# Editing a minibinder against an Acidimicrobiia redoxin domain protein

The target is a redoxin domain-containing protein from an Acidimicrobiia bacterium.

Target sequence: MIELGTPVPEVDVFDGKGAAPLPVFFDGPALLAFFRADCRRCEGVLGLVAGIGRIAKGLTVIGVSQETIEATAEFMNGIGVRMPVVIDDRPYPASSAFGFENVPAIALIENDRISWTSDGAGTSDIDELSGLLAPWTKATPLALVSDYADAAPAPSRHLSD

Starting binder sequence: MTQKEILELAKIARRAFRGAEPEDWAALERGFERLIRRLAKSEAEYRRVLRIVGVGMRLGKER

Predicted complex (target, then binder):
């Protein structure tokens, strides 16, 4: 797991139009949600994170997908989630740099540094995140939909796999 | 240029295009291109920096 206080990894990601180091895709505080398709818990966490993006002020919310552009669009359309997404393409340099073993995974970025992470986005982590996001959400409570709260996380993709 | 300088320039470009009217985008783009040309020490570095800063420009336009 990446150490808290580490600068955002300068690994290349791709938004379908251009590749650039990850920090280029947001300015200021950010919430990154790592995911893959065929992951039921990812469905719920992406819905939650996209909802945060609609209500938060001054916080960039962005998904980091381990799928191709086409597969990512298909997955997100299928679950009815709309949010900005970048691709962590094979060999998954962003997921590897953060040291995530599972998806969904979440990282909070403040002052261009990692201030908080969750590998697997468990319900206790979601509760903790709700408190941390109060400055941007006006203390709005966050809750993961219960039918996804019970779903297990999936393994993060790795090149060696 | 250092990687930190390139990333800062991309973020500056994003802010500049976010604040600019569409009628000024072409002139602003040329300004960034000239700046990068002046700072880059090779054609390969110029193209790499322009690619990265260009993502910033596009994101600023898309707000």

All structures and binding effects here, however plausible, are computed predictions rather than measurements.

## 1. A27->E and Y46->F

Binder residues A27, in helix 2, and Y46, in helix 3, make no lasting contact with the target. Together the edits are predicted to be beneficial, and the candidate becomes the parent, the design on which further edits are made. Neither new side chain engages the target, so the contacts do not explain the gain.

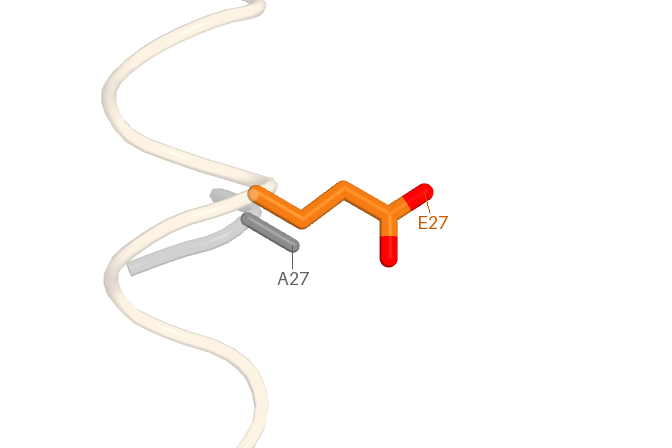
The A27->E site, with the old side chain gray and the new one orange; target residues, blue in these close-ups, are too distant to appear. These views use one predicted model apiece and draw its polar contacts as dashes; a bond that most other predictions lack is treated as absent in the text.

## 2. G56->A

G56, in binder helix 3, only grazes target V24. The edit is predicted to stabilize the complex and is carried forward. A56 still just brushes V24, while binder A10 stops packing against that residue. Alanine favors a helix more than glycine does, so the gain may come from a steadier helix 3.

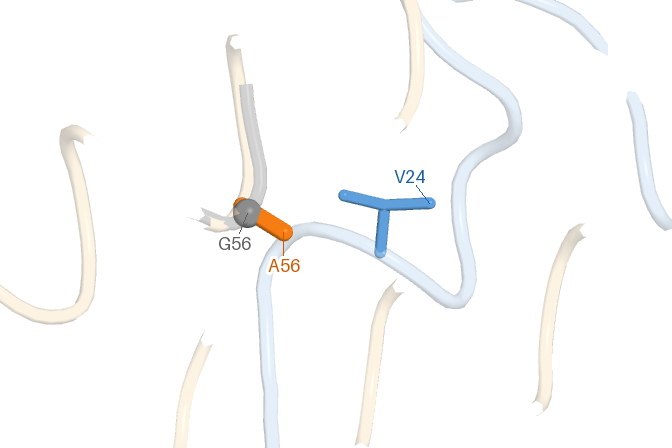
G56->A beside target V24.

## 3. R14->L and R51->Y

In binder helix 1, R14 hydrogen-bonds to the backbone of target V24 and rests on F26. In helix 3, R51 hydrogen-bonds to the backbone of target A19. The pair is predicted to diminish binding sharply and is dropped.

L14 lies against target D27 but has no side-chain donor for the backbone bond. Y51 packs along target K17 to A20 and hydrogen-bonds to D15 and the G18 backbone. New polar contacts also form elsewhere, yet they apparently cannot offset losing the arginines and the salt bridges from binder K11 and R15 to target D112 and D27.

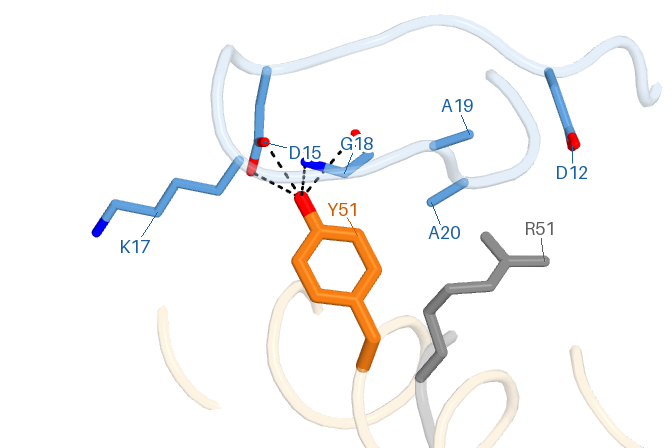
R51->Y with target D12, D15 and K17 to A20.

## 4. L7->F and R51->K

L7, in binder helix 1, packs against target E10 and P21, while R51 bonds to the target's A19 backbone. These edits are predicted to destabilize the complex strongly, so the parent stays. F7 extends its packing to target P23 and V24, but K51 hardly reaches A19, and binder R18 loses its salt bridge to target D27. The shorter lysine or the bulkier ring could be responsible.

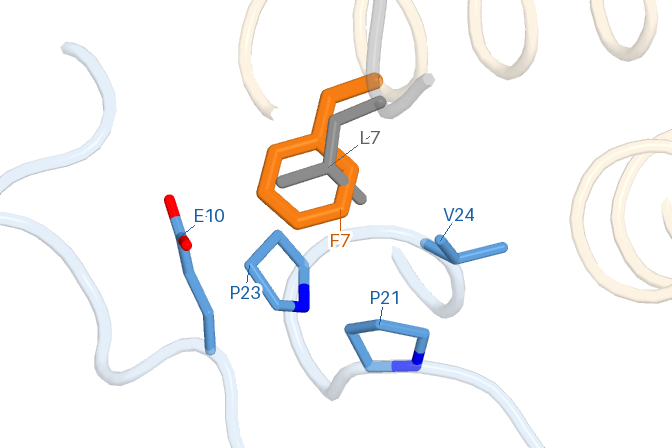
L7->F with target E10, P21, P23 and V24.

## 5. Q3->I and R15->E

Both sit in binder helix 1, where Q3 skims target E10 and P21 and R15 forms a salt bridge with target D27. The combination is predicted to be neutral and is not kept. I3 packs on E10 and binder L7 gains contact with target P23, whereas E15 puts a negative charge near D27. Either the effects cancel or the R15 bridge contributes little.

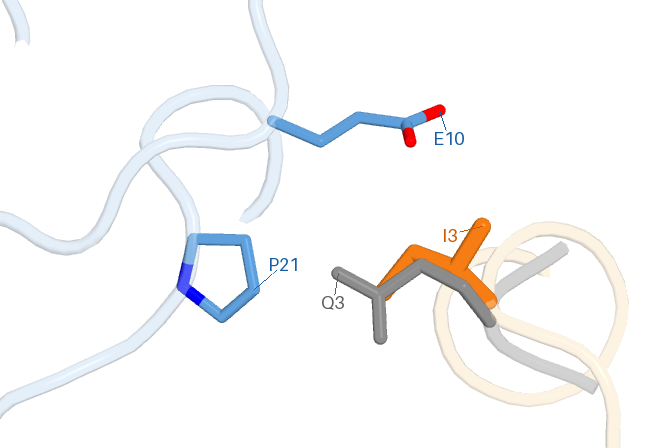
Q3->I near target E10 and P21.

## 6. K11->R and L59->R

K11, in binder helix 1, pairs with target D112, and L59, in helix 3, packs against target V24 and F25. The candidate is predicted to be severely deleterious and is discarded. No reliable binding pose emerges. The first edit preserves charge, so the likelier cause is the second, which brings a charge onto a hydrophobic patch.

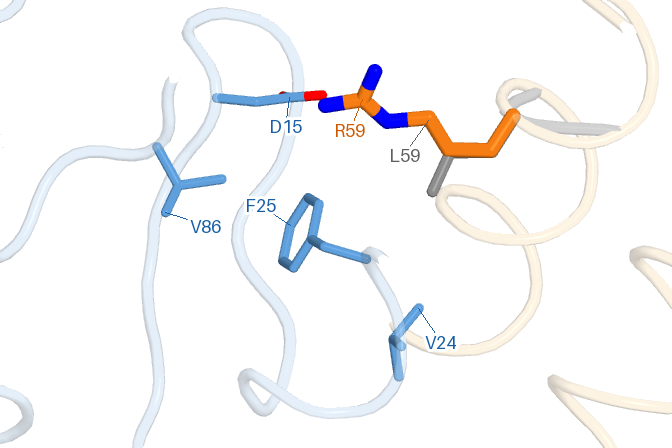
L59->R overlaid on the parent's pose, with target D15, V24, F25 and V86.

## 7. R14->H

Binder R14 donates a hydrogen bond to the target's V24 backbone and leans on F26. Histidine here is predicted to diminish binding, and the parent is retained. H14 makes only glancing contact with target V24 and D27. It is probably too short to keep the backbone bond, and it is mostly uncharged at neutral pH.

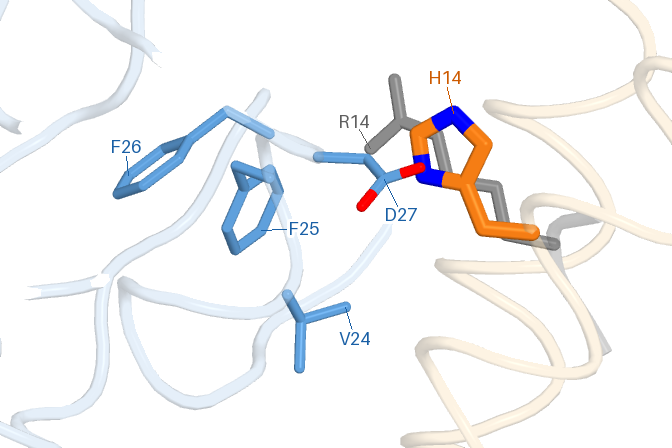
R14->H with target V24, F25, F26 and D27.

## 8. R14->K and R34->E

Binder R14 contacts target V24 and F26 as before, while R34, in helix 2, has no steady target partner. This pair is predicted to boost binding, giving a new parent.

K14 keeps the hydrogen bond to the V24 backbone and also packs against target D27, forming a salt bridge with it. Binder R51 gains a bridge to target D12. Meanwhile binder K11 and R15 lose their bridges, and binder V55 leaves target V24. Lysine's ability to serve both backbone and carboxylate is a plausible reason for the gain, although E34, still away from the target, may contribute.

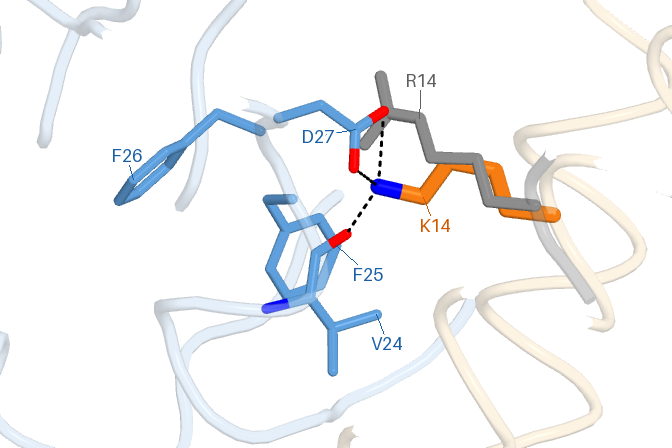
R14->K with target V24, F25, F26 and D27.

## 9. K11->R

In the new parent, binder K11 has no persistent target contact. Arginine is predicted to be neutral and is not adopted. R11 only brushes target D112, suggesting a peripheral position. This also points to L59->R as the trouble in candidate 6, though the parent differs.

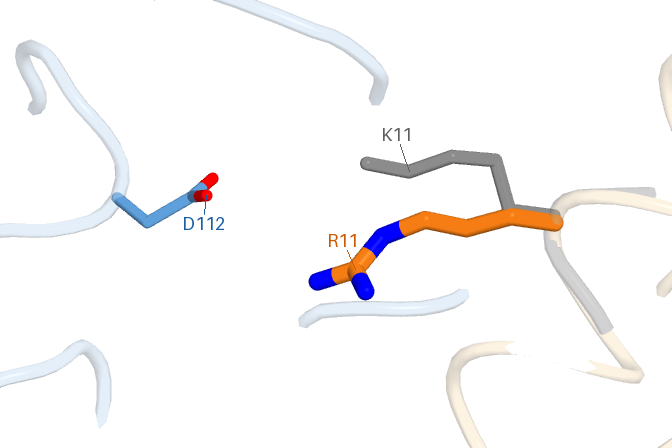
K11->R near target D112.

## 10. G19->A

G19, in binder helix 1, does not engage the target. The edit is predicted to leave binding about unchanged, so glycine stays. A19 makes no steady contact either, and any extra helix preference seems to matter little here.

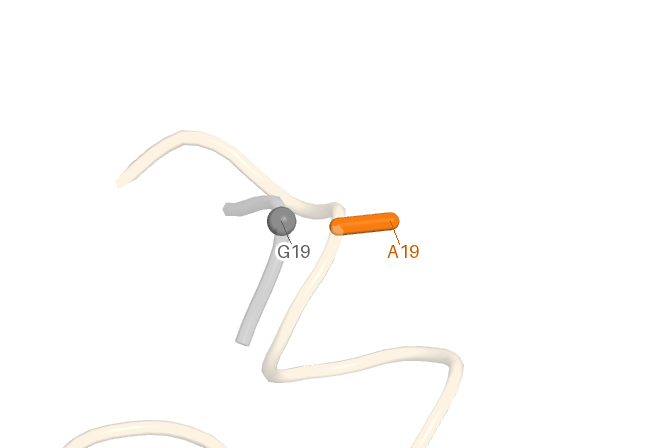
The G19->A site, with no target residue close enough to draw.

## 11. Q3->Y and L59->Y

Binder Q3 lightly touches target E10 and P21, and binder L59 rests on target V24 and F25. The tyrosines are predicted to destabilize the complex greatly and are rejected. The candidate has no dependable pose. As with arginine at 59, a larger, more polar side chain may not fit the leucine's place, but Y3 could share the blame.

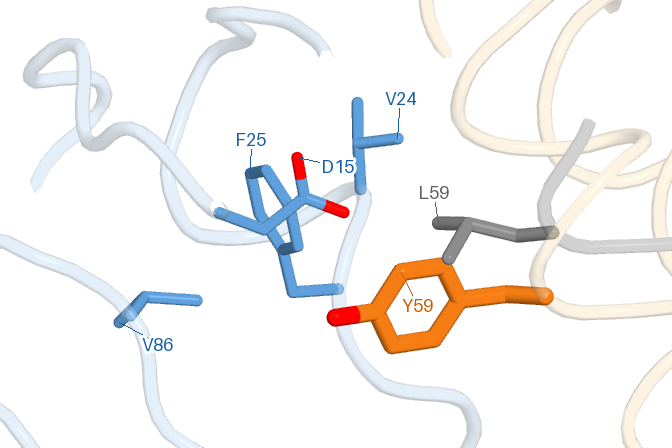
L59->Y with target D15, V24, F25 and V86.

## 12. L7->K

Binder L7 packs on target E10 and P21. Lysine is predicted to be highly deleterious, and the parent stands. K7 merely skims target E10, P23 and D112, forming no salt bridge despite the nearby acids. Binder I52 gains packing on target A20, but the loss of leucine's nonpolar contact with P21 probably matters more.

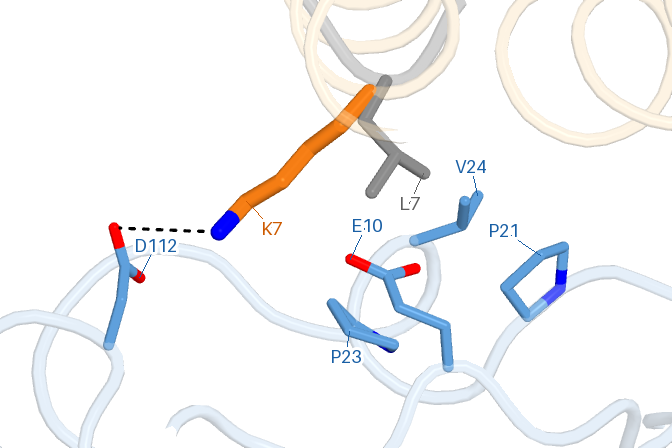
L7->K with target E10, P21, P23, V24 and D112.

## 13. Q3->N and A10->D

In binder helix 1, Q3 grazes target E10 and P21, and A10 grazes target V24. The edits are predicted to diminish binding markedly and are set aside.

N3 barely reaches target E10, D10 presses on V24, and the binder shifts. Binder K14 gains hydrogen bonds to the target backbone at P23 and F26 but loses its D27 bridge. Binder R51 loses target D12, and binder I52 moves from target P21 to A20. A carboxylate against the nonpolar valine is the likely, though not isolated, cause.

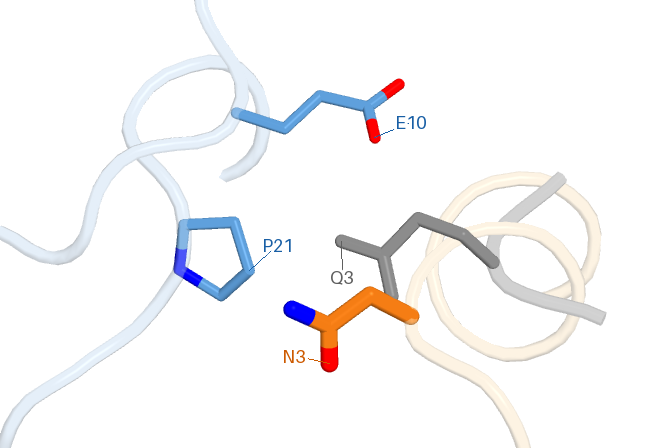
Q3->N near target E10 and P21.

## 14. L7->A and K14->M

Binder L7 covers target E10 and P21, while binder K14 links the target's V24 backbone and D27. A large destabilization of the complex is predicted, and neither edit is kept. A7 scarcely touches E10, and M14 only skims V24 and D27. Binder R15 regains its D27 bridge, but binder R51 and L59 lose target D12 and V24, respectively. Alanine seems too small to pack, and methionine has lysine's approximate length without its charge or donors.

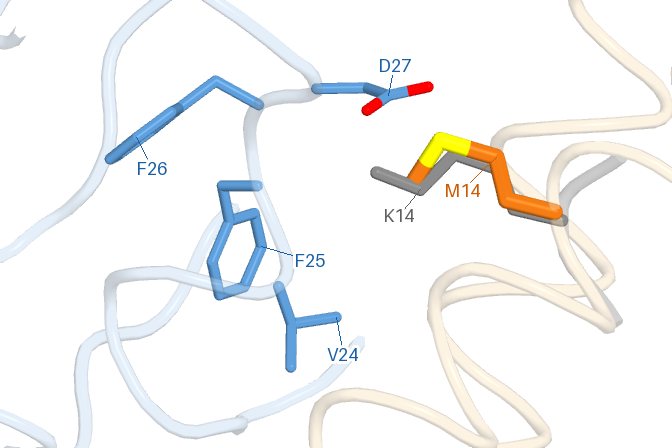
K14->M with target V24, F25, F26 and D27.

## 15. R58->A

R58, in binder helix 3, forms a salt bridge with target D15 and lies against K17 in the same loop. Alanine is predicted to diminish binding, so arginine remains. A58 still packs on K17, now joined by binder L59 and E62, but the D15 bridge is gone. That charge pair seems worth more than the added packing.

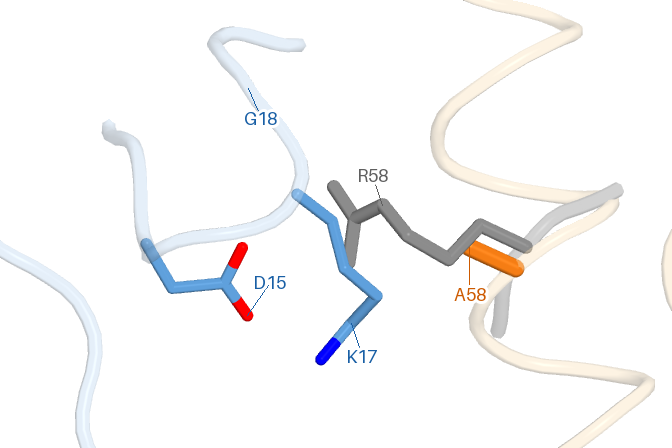
R58->A with target D15, K17 and G18.

## 16. K14->P and R51->F

Binder K14 holds target D27 and the V24 backbone, and binder R51 holds target D12 and the A19 backbone. Replacing both is predicted to be strongly deleterious, and the parent is unchanged.

P14 rests on D27 and F51 on target D15 and K17 to A19, without the former polar bonds. The pose moves, taking binder V55 off target G18 and A20 and binder R58 off K17. Besides the lost charges, proline may distort helix 1.

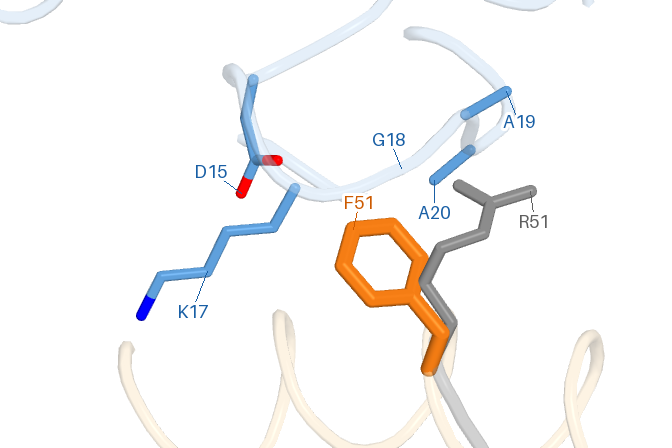
R51->F with target D15 and K17 to A20, the parent binder overlaid on the new pose.

## 17. K14->R and R38->E

Binder K14 engages the target's V24 backbone and D27, whereas R38, in helix 2, has no lasting target contact. The pair is predicted to destabilize the complex and is not retained.

R14 bonds to the target backbone at V24 and F25 and packs on F26, but does not bridge to D27. Binder K11 and R15 recover their salt bridges, and binder V55 returns to V24. The result fits a preference for lysine at 14, although E38, which stays clear of the target, prevents a clean comparison.

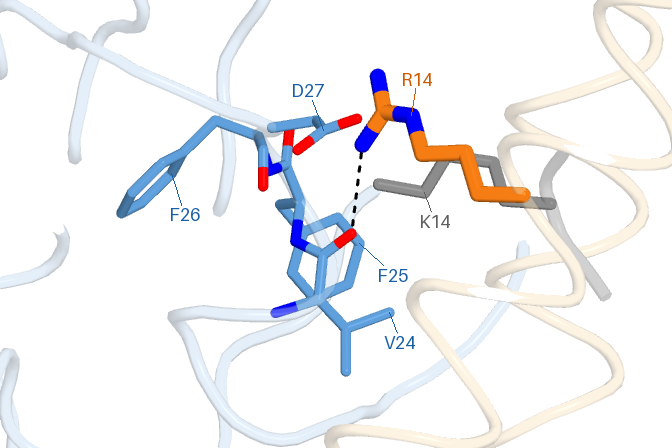
K14->R with target V24, F25, F26 and D27.

## 18. R51->I and V55->D

In binder helix 3, R51 binds target D12 and the A19 backbone, and V55 nestles against target G18, A20 and F25. The edits are predicted to diminish binding drastically and are discarded. No credible pose is found. Isoleucine cannot make arginine's polar bonds, and aspartate would put a charge into a nonpolar contact, so either could be the cause.

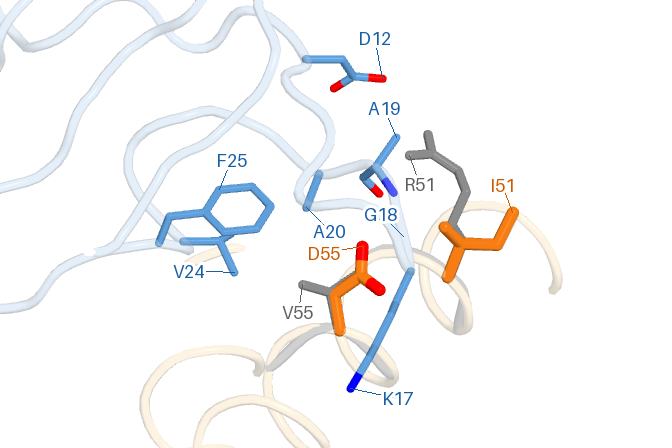
R51->I and V55->D overlaid on the parent's pose, with target D12, K17 to A20, V24 and F25.

## The final design and what the target wants

Candidate 8 is the best overall, carrying R14->K, A27->E, R34->E, Y46->F and G56->A. It is predicted to bind much better than the starting design, with a confidently modelled interface.

Final binder sequence: MTQKEILELAKIAKRAFRGAEPEDWAELERGFEELIRRLAKSEAEFRRVLRIVGVAMRLGKER

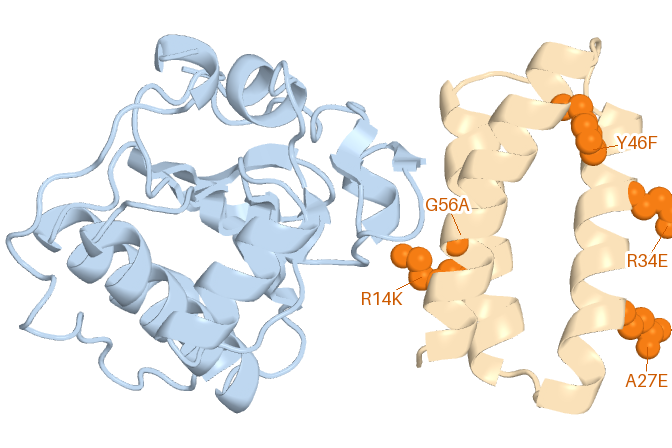
The final complex, with the target pale blue, the binder pale orange and side chains that differ from the start as orange spheres.

The predictions favor a nonpolar center supplied by binder helices 1 and 3. Binder L7 and I52 cover target P21, V55 meets target G18, A20 and F25, and L59 sits on target V24 and F25. Aliphatic side chains suit these positions, with alanine beside them at binder positions 10 and 56.

Around this center, the predictions favor long, positively charged side chains facing the target's acids. Binder K14 joins target D27 to the V24 backbone, R51 joins target D12 to the A19 backbone, and R58 pairs with target D15. Binder R18 also bridges to target D27, and E62 to target K17, though neither is edited. Binder positions 11, 15 and 19 appear more tolerant.

The changes to avoid are charge in the nonpolar center, a different size of side chain at binder position 7 or 59, and loss of the polar reach at 14, 51 or 58. Single edits support this for L7->K, R14->H and R58->A, while the rest is inferred from paired edits. Extra packing does not appear to make up for losing those polar bonds.